The surface this binder covers is a largely hydrophobic patch where helices lie against strands, edged by loops that carry acidic side chains. It belongs to a DUF559 domain-containing protein from Microbacterium, and the binder is a nanobody. Nothing here was measured: every structure is computed, and every verdict on binding is inferred from those structures.

The target sequence is: MTAELPEPVLNYDVTDNAGRFLACIDLAYPDAKIAIEYMGQHHGKQYARDVERVERLRAAGWIVIQVSSTLLFTTPNELVARVRTALLSRGWKG

The starting nanobody is: QVQLQESGGGLVQAGGSLRLSCAASGSIDSSQSMGWYRQAPGKQREFVAISIDGLKFYAGSVKGRFTISRDNAKNTVYLQMNSLEPEDTAVYYCNVRVNGRNYWGQGTQVTVSA

A model of the two together, with the target as the first chain:
């Protein structure tokens, strides 16, 4: 029997050890350091900022799962599976 | 095969609120997505919000103003729309994905007057 995913924290602010702001995460599991990021249409400098933001989060130990509108429309269960796998890898009992 | 029935649309002044409902036929479990899309005149249908397995996602244009919720026991998804703007005027469609197929409701008109 597969349990429903735990409730994530919305709009979670991540800070580094010095208290500096790193990112605001759409859906987060802070104890597990899992970020779920909805990626709208991104072009030019917005894309570069998103890449740098994801790199900062990953360097701080976060698993970052990026979500597009296409993924949500076509294969939303694949997203759920990726989140479940990440949670299990971080100690969630399932 | 899934049938969807939307309700709750209408005419509202800017700054107002509406709550849309969409009831699905048959049993829809939490692992199956339910959501909302909208289409304004002359534009393509665009994503508004989706709920799947406890996760909720919103288009940037509605984040903070709209809230999706669902009642799995009633196979119903809701969209609470607050602080409505004229740009939110559109036909709102309920969507459910079951067994790899997307099902759509008939749509409900939301009109926001200045």
């Amino acid at each position: 029997m597969t349990a429903e995913l735990p409730e994530p924290v919305l709009n979670y602010d991540v800070t580094d050890n010095a208290g500096r702001f790193l990112a605001c995460i759409d859906l987060a599991y802070p104890d597990a350091k899992i970020a779920i990021e909805y990626m709208g249409q991104h072009h030019g400098k917005q894309y570069a900022r998103d890449v740098e933001r994801v790199e900062r989060l990953r360097a701080a130990g976060w698993i970052v799962i990026q979500v597009s509108s296409t993924l949500l429309f076509t294969t939303p269960n694949e997203l759920v599976a990726r989140v479940r796998t990440a949670l299990l890898s971080r100690g969630w009992k399932g | 095969q899934v049938q969807l029935q939307e309700s709750g649309g209408g005419l509202v002044q800017a700054g107002g609120s509406l709550r849309l409902s969409c009831a699905a036929s048959g049993s829809i479990d939490s692992s199956q997505s339910m959501g909302w899309y909208r289409q304004a005149p002359g534009k393509q249908r665009e994503f508004v919000a989706i709920s799947i397995d406890g996760l909720k996602f919103y288009a940037g244009s509605v984040k903070g103003r709209f809230t999706i919720s669902r009642d799995n026991a009633k196979n119903t998804v809701y969209l609470q729309m607050n602080s409505l703007e004229p740009e939110d005027t559109a036909v709102y469609y309920c969507n459910v994905r079951v067994n790899g197929r997307n099902y759509w409701g008939q749509g409900t008109q939301v009109t926001v007057s200045a």

Residues are numbered sequentially along each chain, not by an antibody scheme. Each mutant is a substitution in the nanobody, made in the best design so far and compared with it.

What happens if we change arginine 97 to histidine in CDR3? The substitution is predicted to improve binding greatly, and this mutant becomes the best design so far. The arginine lies against the target's Thr74 and Pro76 and hydrogen bonds to the backbone of Phe73 and Thr74. Histidine keeps the nonpolar contacts and the bond to Phe73. Contacts alone do not explain the gain, but a shorter, mostly uncharged donor may suit this helical site better.

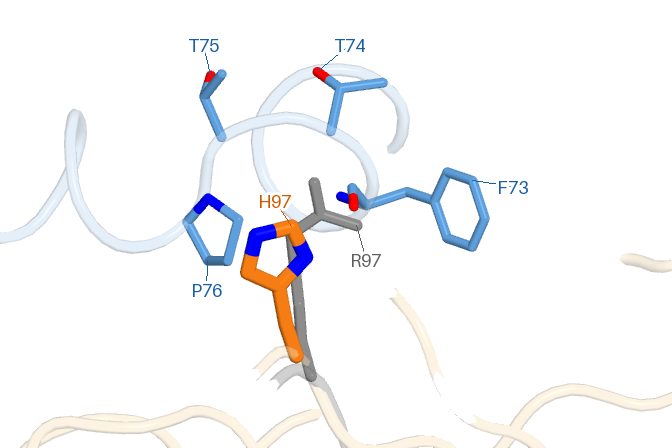
Arginine 97 to histidine beside Phe73, Thr74 and Pro76, with the old side chain gray, the new one orange and the target's residues blue. These views use one predicted model apiece and draw its polar contacts as dashes; only those that persist from model to model count as bonds in the text.

How does asparagine 95 to tyrosine, also in CDR3, fare? It is predicted to impair binding and is dropped. The asparagine only grazes the target's Phe73, and tyrosine merely brushes Leu72 as well. The binder's Gly54 gains a backbone hydrogen bond to the target's Glu4, so the contacts leave the loss unexplained.

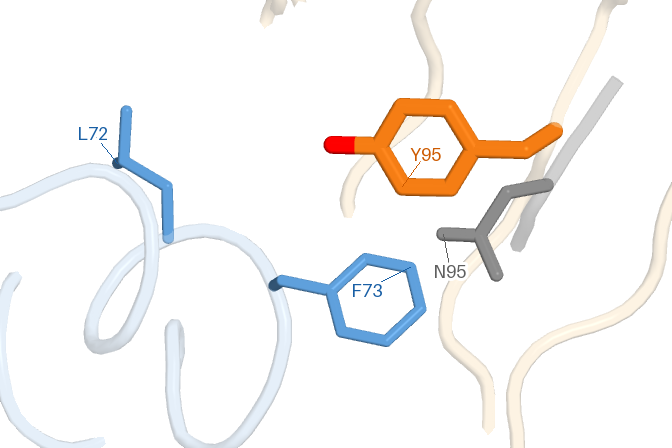
Asparagine 95 to tyrosine, with the target's Leu72 and Phe73.

Does serine 31 to threonine make a difference in CDR1? Predicted binding is about the same, so serine stays. Both side chains just reach the target's Asn77, and the extra methyl group finds no new partner.

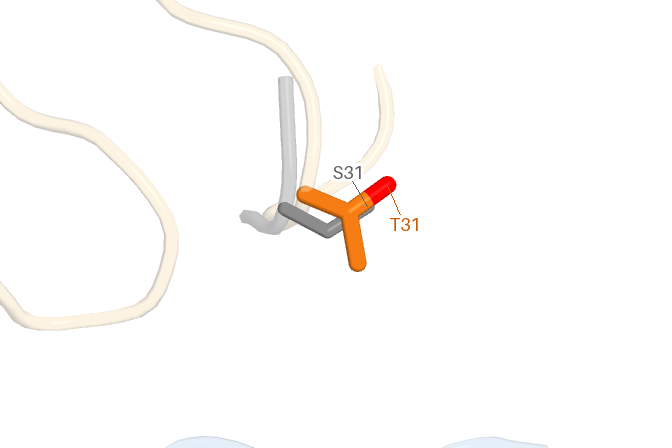
Serine 31 to threonine, with no target residue near enough to draw.

What about asparagine 102 to arginine, in CDR3? This mutant is predicted to impair binding and is set aside. Asparagine rests against the target's Phe73 and hydrogen bonds to its backbone. Arginine does likewise and also bonds to the backbone of Leu72, but the binder's His97 loses its own bond to Phe73. The longer side chain may be competing with its neighbor.

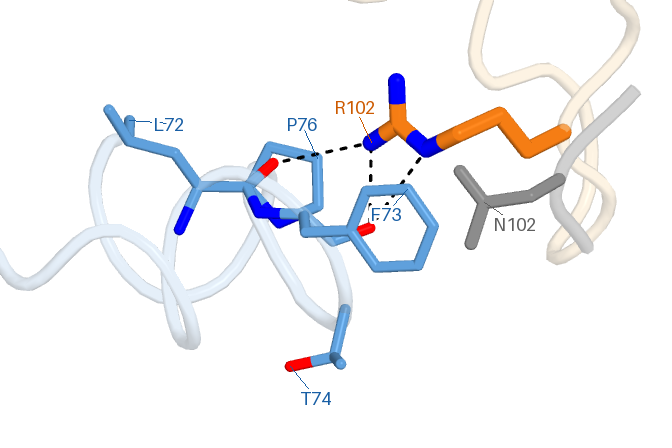
Asparagine 102 to arginine, with the target's Leu72, Phe73, Thr74 and Pro76.

In CDR2, what follows from phenylalanine 57 to histidine? It is predicted to impair binding severely, so phenylalanine stays. The original ring sits among the target's Leu27, Ile36, Val67, Leu72 and Leu79, whereas the mutant cannot be placed reliably on the target. A smaller, polar ring probably pays to shed its water and gets little back from such hydrophobic surroundings.

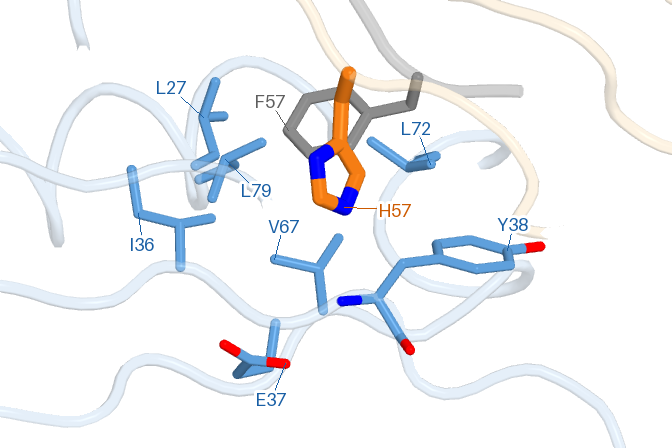
Phenylalanine 57 to histidine, with target residues including Leu27, Ile36, Val67, Leu72 and Leu79.

Where does asparagine 102 to leucine leave us? This substitution is predicted to impair binding and is not kept. Leucine still touches the target's Phe73 but cannot hydrogen bond to its backbone. Together with the arginine mutant, this suggests that the position needs a donor of modest size.

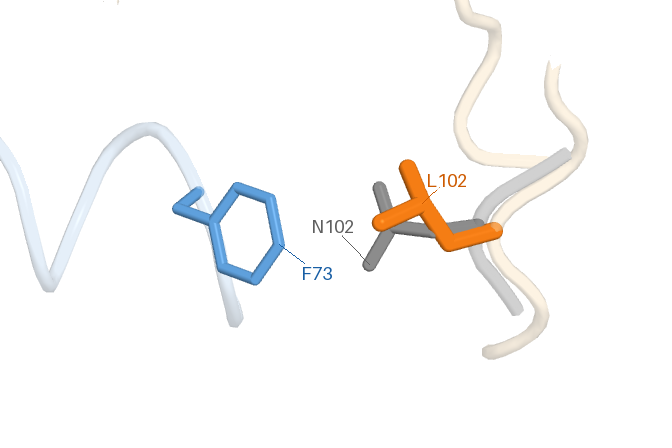
Asparagine 102 to leucine, beside the target's Phe73.

What if we change serine 31 to aspartate? The mutant is predicted to improve binding and becomes the best design so far. Serine's faint contact with the target's Asn77 disappears, and aspartate has no lasting partner on the target. An effect on the shape of CDR1 is possible, but the contacts give no explanation.

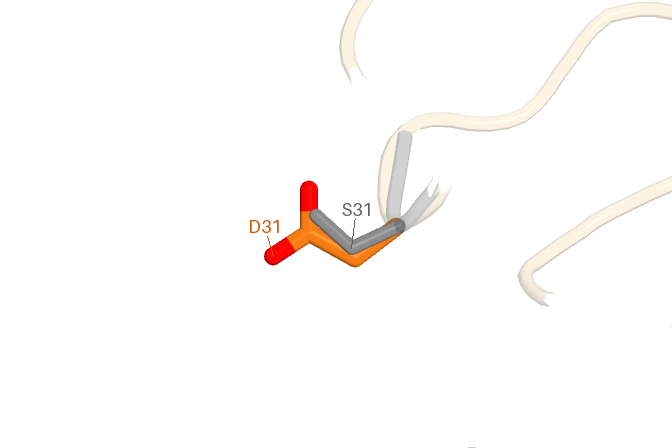
Serine 31 to aspartate, with no target residue within drawing distance.

Does the switch from leucine 55 to isoleucine matter in CDR2? It is predicted to impair binding sharply, and leucine is retained. Leucine nestles among the target's Leu5, Pro8, Leu27 and Ile36, while isoleucine keeps only Leu5 and picks up Val83. The binder's Asp53 and Gly54 gain backbone hydrogen bonds, and its Ser30 loses a bond to the target's Glu4. Since the two side chains are isomers, shape is the likely cause: branching nearer the backbone seems to spoil the fit.

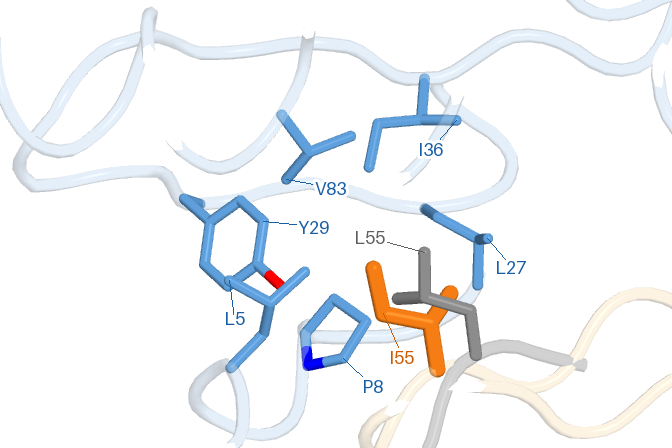
Leucine 55 to isoleucine, with target residues including Leu5, Pro8, Leu27, Ile36 and Val83.

Nearby in CDR2, what does isoleucine 52 to alanine do? This change is predicted to impair binding greatly and is discarded. Isoleucine covers Pro76 and Val80 on a target helix, and with alanine no dependable bound arrangement emerges. A lone methyl group is probably too small to cover that surface.

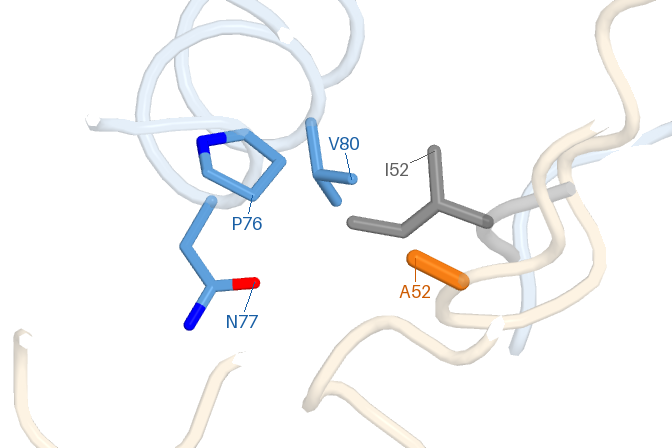
Isoleucine 52 to alanine, with the target's Pro76, Asn77 and Val80.

And serine 33 to tyrosine, in CDR1? The substitution is predicted to impair binding heavily, so serine remains. Both residues touch the target's Pro76, and the large ring gains nothing further, while the binder's Ser30 loses its hydrogen bond to the target's Glu4. Crowding is plausible, though the contacts do not establish it.

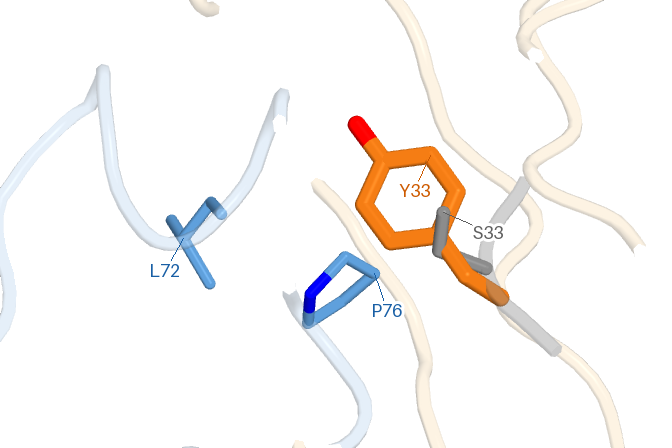
Serine 33 to tyrosine, with the target's Leu72 and Pro76.

What comes of tyrosine 58 to phenylalanine, in CDR2? Predicted binding hardly moves, and tyrosine stays. Either ring only skims the target's Tyr38, so the hydroxyl appears to add little to the interface.

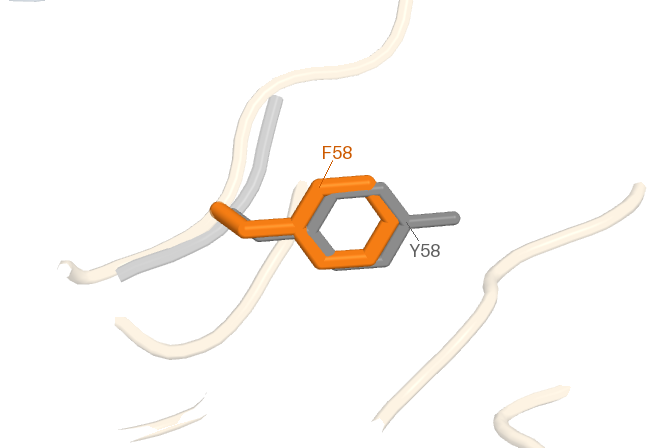
Tyrosine 58 to phenylalanine, with no target residue close enough to show.

How does the design respond to isoleucine 52 to serine? It is predicted to impair binding drastically and is dropped. As with alanine, the model finds no convincing placement on the target. Both results suggest that the target's Pro76 and Val80 need a sizable hydrophobic partner.

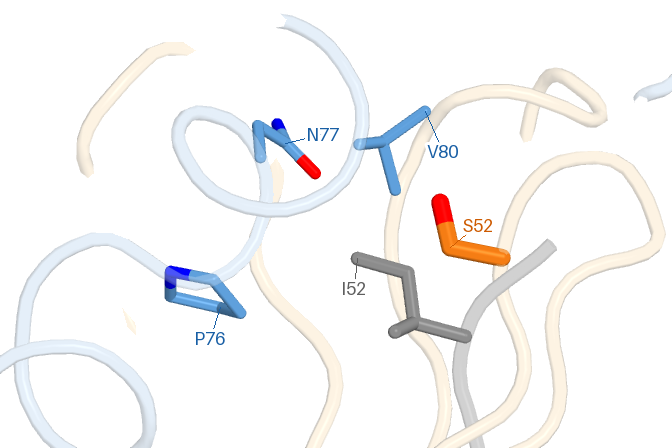
Isoleucine 52 to serine, beside the target's Pro76, Asn77 and Val80.

What happens with histidine 97 to phenylalanine? This mutant is predicted to impair binding, and histidine is kept. In the best design so far, histidine hydrogen bonds to the backbone of both Phe73 and Thr74 on the target. Phenylalanine preserves the contacts with Thr74 and Pro76 but has no side-chain donor, which probably accounts for the loss.

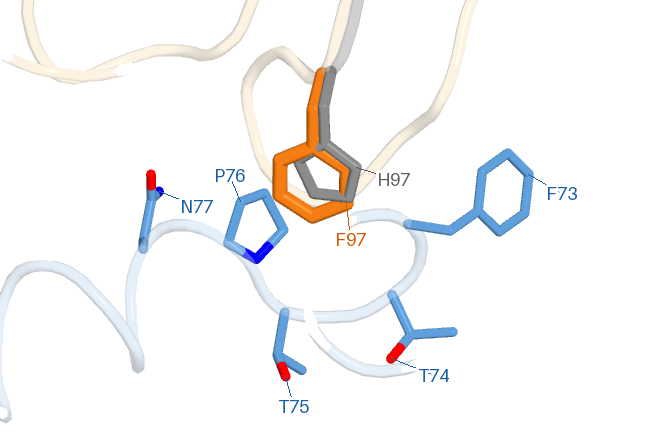
Histidine 97 to phenylalanine, with the target's Phe73 through Asn77.

Now what of glycine 54 to arginine, in CDR2? It is predicted to improve binding, making this the best design so far. Glycine has no steady contact, whereas arginine forms salt bridges with the target's Glu4 and Glu7 and lies along Pro6 and Glu7. The binder's Leu55 trades the target's Pro8 for Leu79, and its Asp53 loses a salt bridge to the target's Arg84. Placing a positive charge against the acidic loop appears to outweigh that cost.

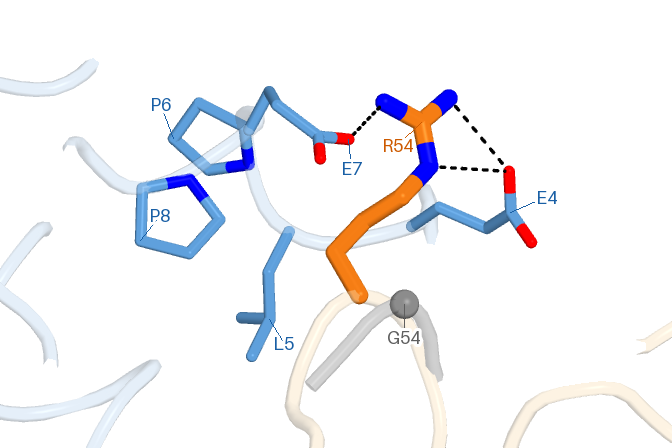
Glycine 54 to arginine, with the target's Glu4, Leu5, Pro6, Glu7 and Pro8.

Does histidine 97 to asparagine change the picture? Predicted binding is essentially unchanged, so histidine stays. Asparagine gives up the target's Thr74 but still meets Pro76 and bonds to the backbone of Phe73. A small neutral donor seems to be enough.

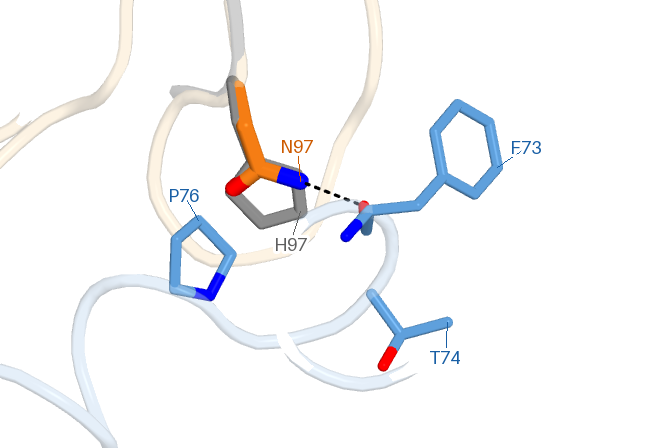
Histidine 97 to asparagine, with the target's Phe73, Thr74 and Pro76.

What do we get from aspartate 53 to tyrosine, in CDR2? The substitution is predicted to impair binding and is not carried forward. Aspartate sits near the like charge of the target's Glu4, but it also hydrogen bonds to the backbone of Leu5. Tyrosine keeps the contacts with Glu4, Leu5 and Val80 and loses that bond. The binder's Arg54 also loses its salt bridge to Glu4, and its Ser30 lets go of Glu4 entirely. These losses probably cost more than removing the repulsion saves.

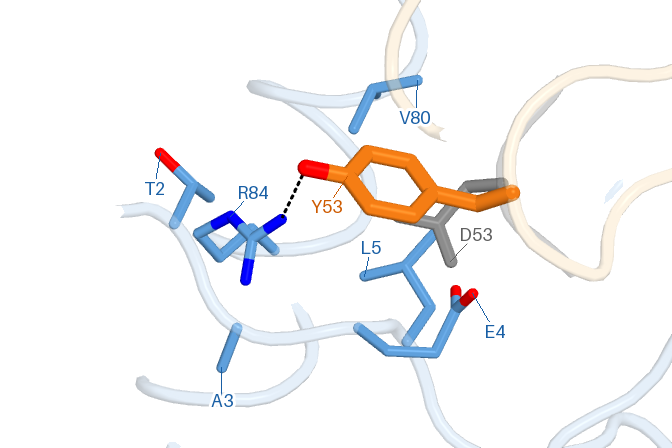
Aspartate 53 to tyrosine, with target residues including Glu4, Leu5, Val80 and Arg84.

How does histidine 97 to glutamine compare? The two are about level in predicted binding, and histidine remains. Glutamine no longer lies against the target's Thr74, but it keeps the Pro76 contact and the backbone bonds to Phe73 and Thr74. This again points to a neutral donor, with or without a ring.

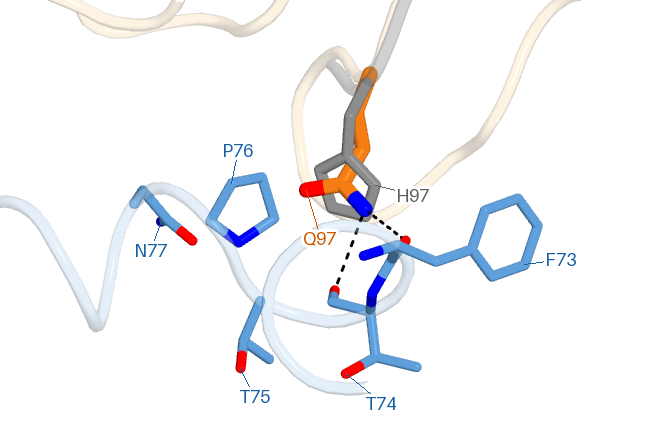
Histidine 97 to glutamine, beside the target's Phe73 through Asn77.

What is the effect of aspartate 29 to glutamate, in CDR1? Predicted binding stays much as it was, and aspartate is retained. Neither side chain holds a steady contact with the target. The binder's Ser30 loses its hydrogen bond to the target's Glu4, which suggests that this bond alone matters little.

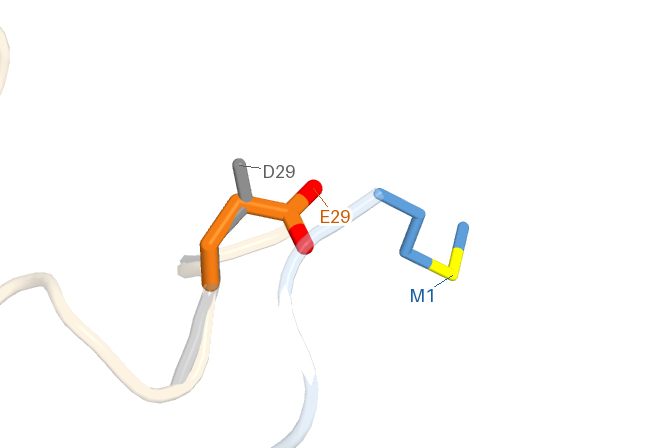
Aspartate 29 to glutamate, with the target's Met1.

The best design overall carries arginine 97 to histidine, serine 31 to aspartate and glycine 54 to arginine. It is predicted to bind far better than the starting nanobody, and its interface is modelled with confidence.

Its sequence is: QVQLQESGGGLVQAGGSLRLSCAASGSIDSDQSMGWYRQAPGKQREFVAISIDRLKFYAGSVKGRFTISRDNAKNTVYLQMNSLEPEDTAVYYCNVHVNGRNYWGQGTQVTVSA

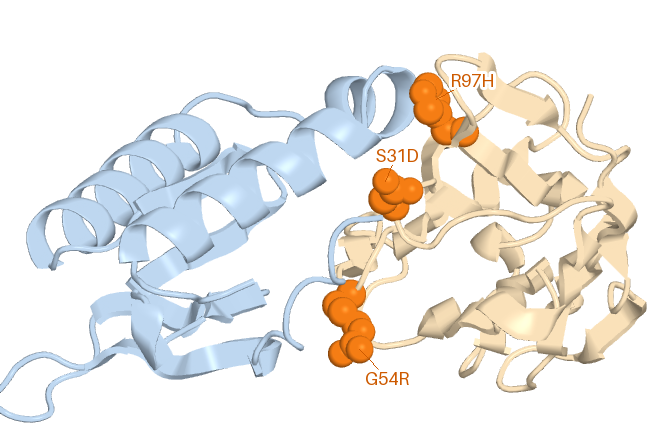
The whole final complex, with the target pale blue, the binder pale orange and the side chains that differ from the start as orange spheres.

So what does this target want from a binder? The predictions favor a well-fitted hydrophobic center in CDR2: Phe57 among the target's strand and helix side chains, Leu55 against its Leu5, Leu27 and Ile36, and Ile52 over its Pro76 and Val80. Around the target's Phe73, they favor modest, neutral hydrogen-bond donors, with histidine, asparagine or glutamine at binder position 97 and asparagine at 102. At the acidic loop, they favor Arg54 reaching the target's Glu4 and Glu7, with Asp53 holding the backbone of Leu5. Aspartate is also preferred at binder position 31, for reasons the contacts do not reveal. What the predictions disfavor is a smaller or polar residue in the hydrophobic center, isoleucine at 55, arginine or a purely hydrophobic side chain at 97 or 102, and tyrosine at 33, 53 or 95.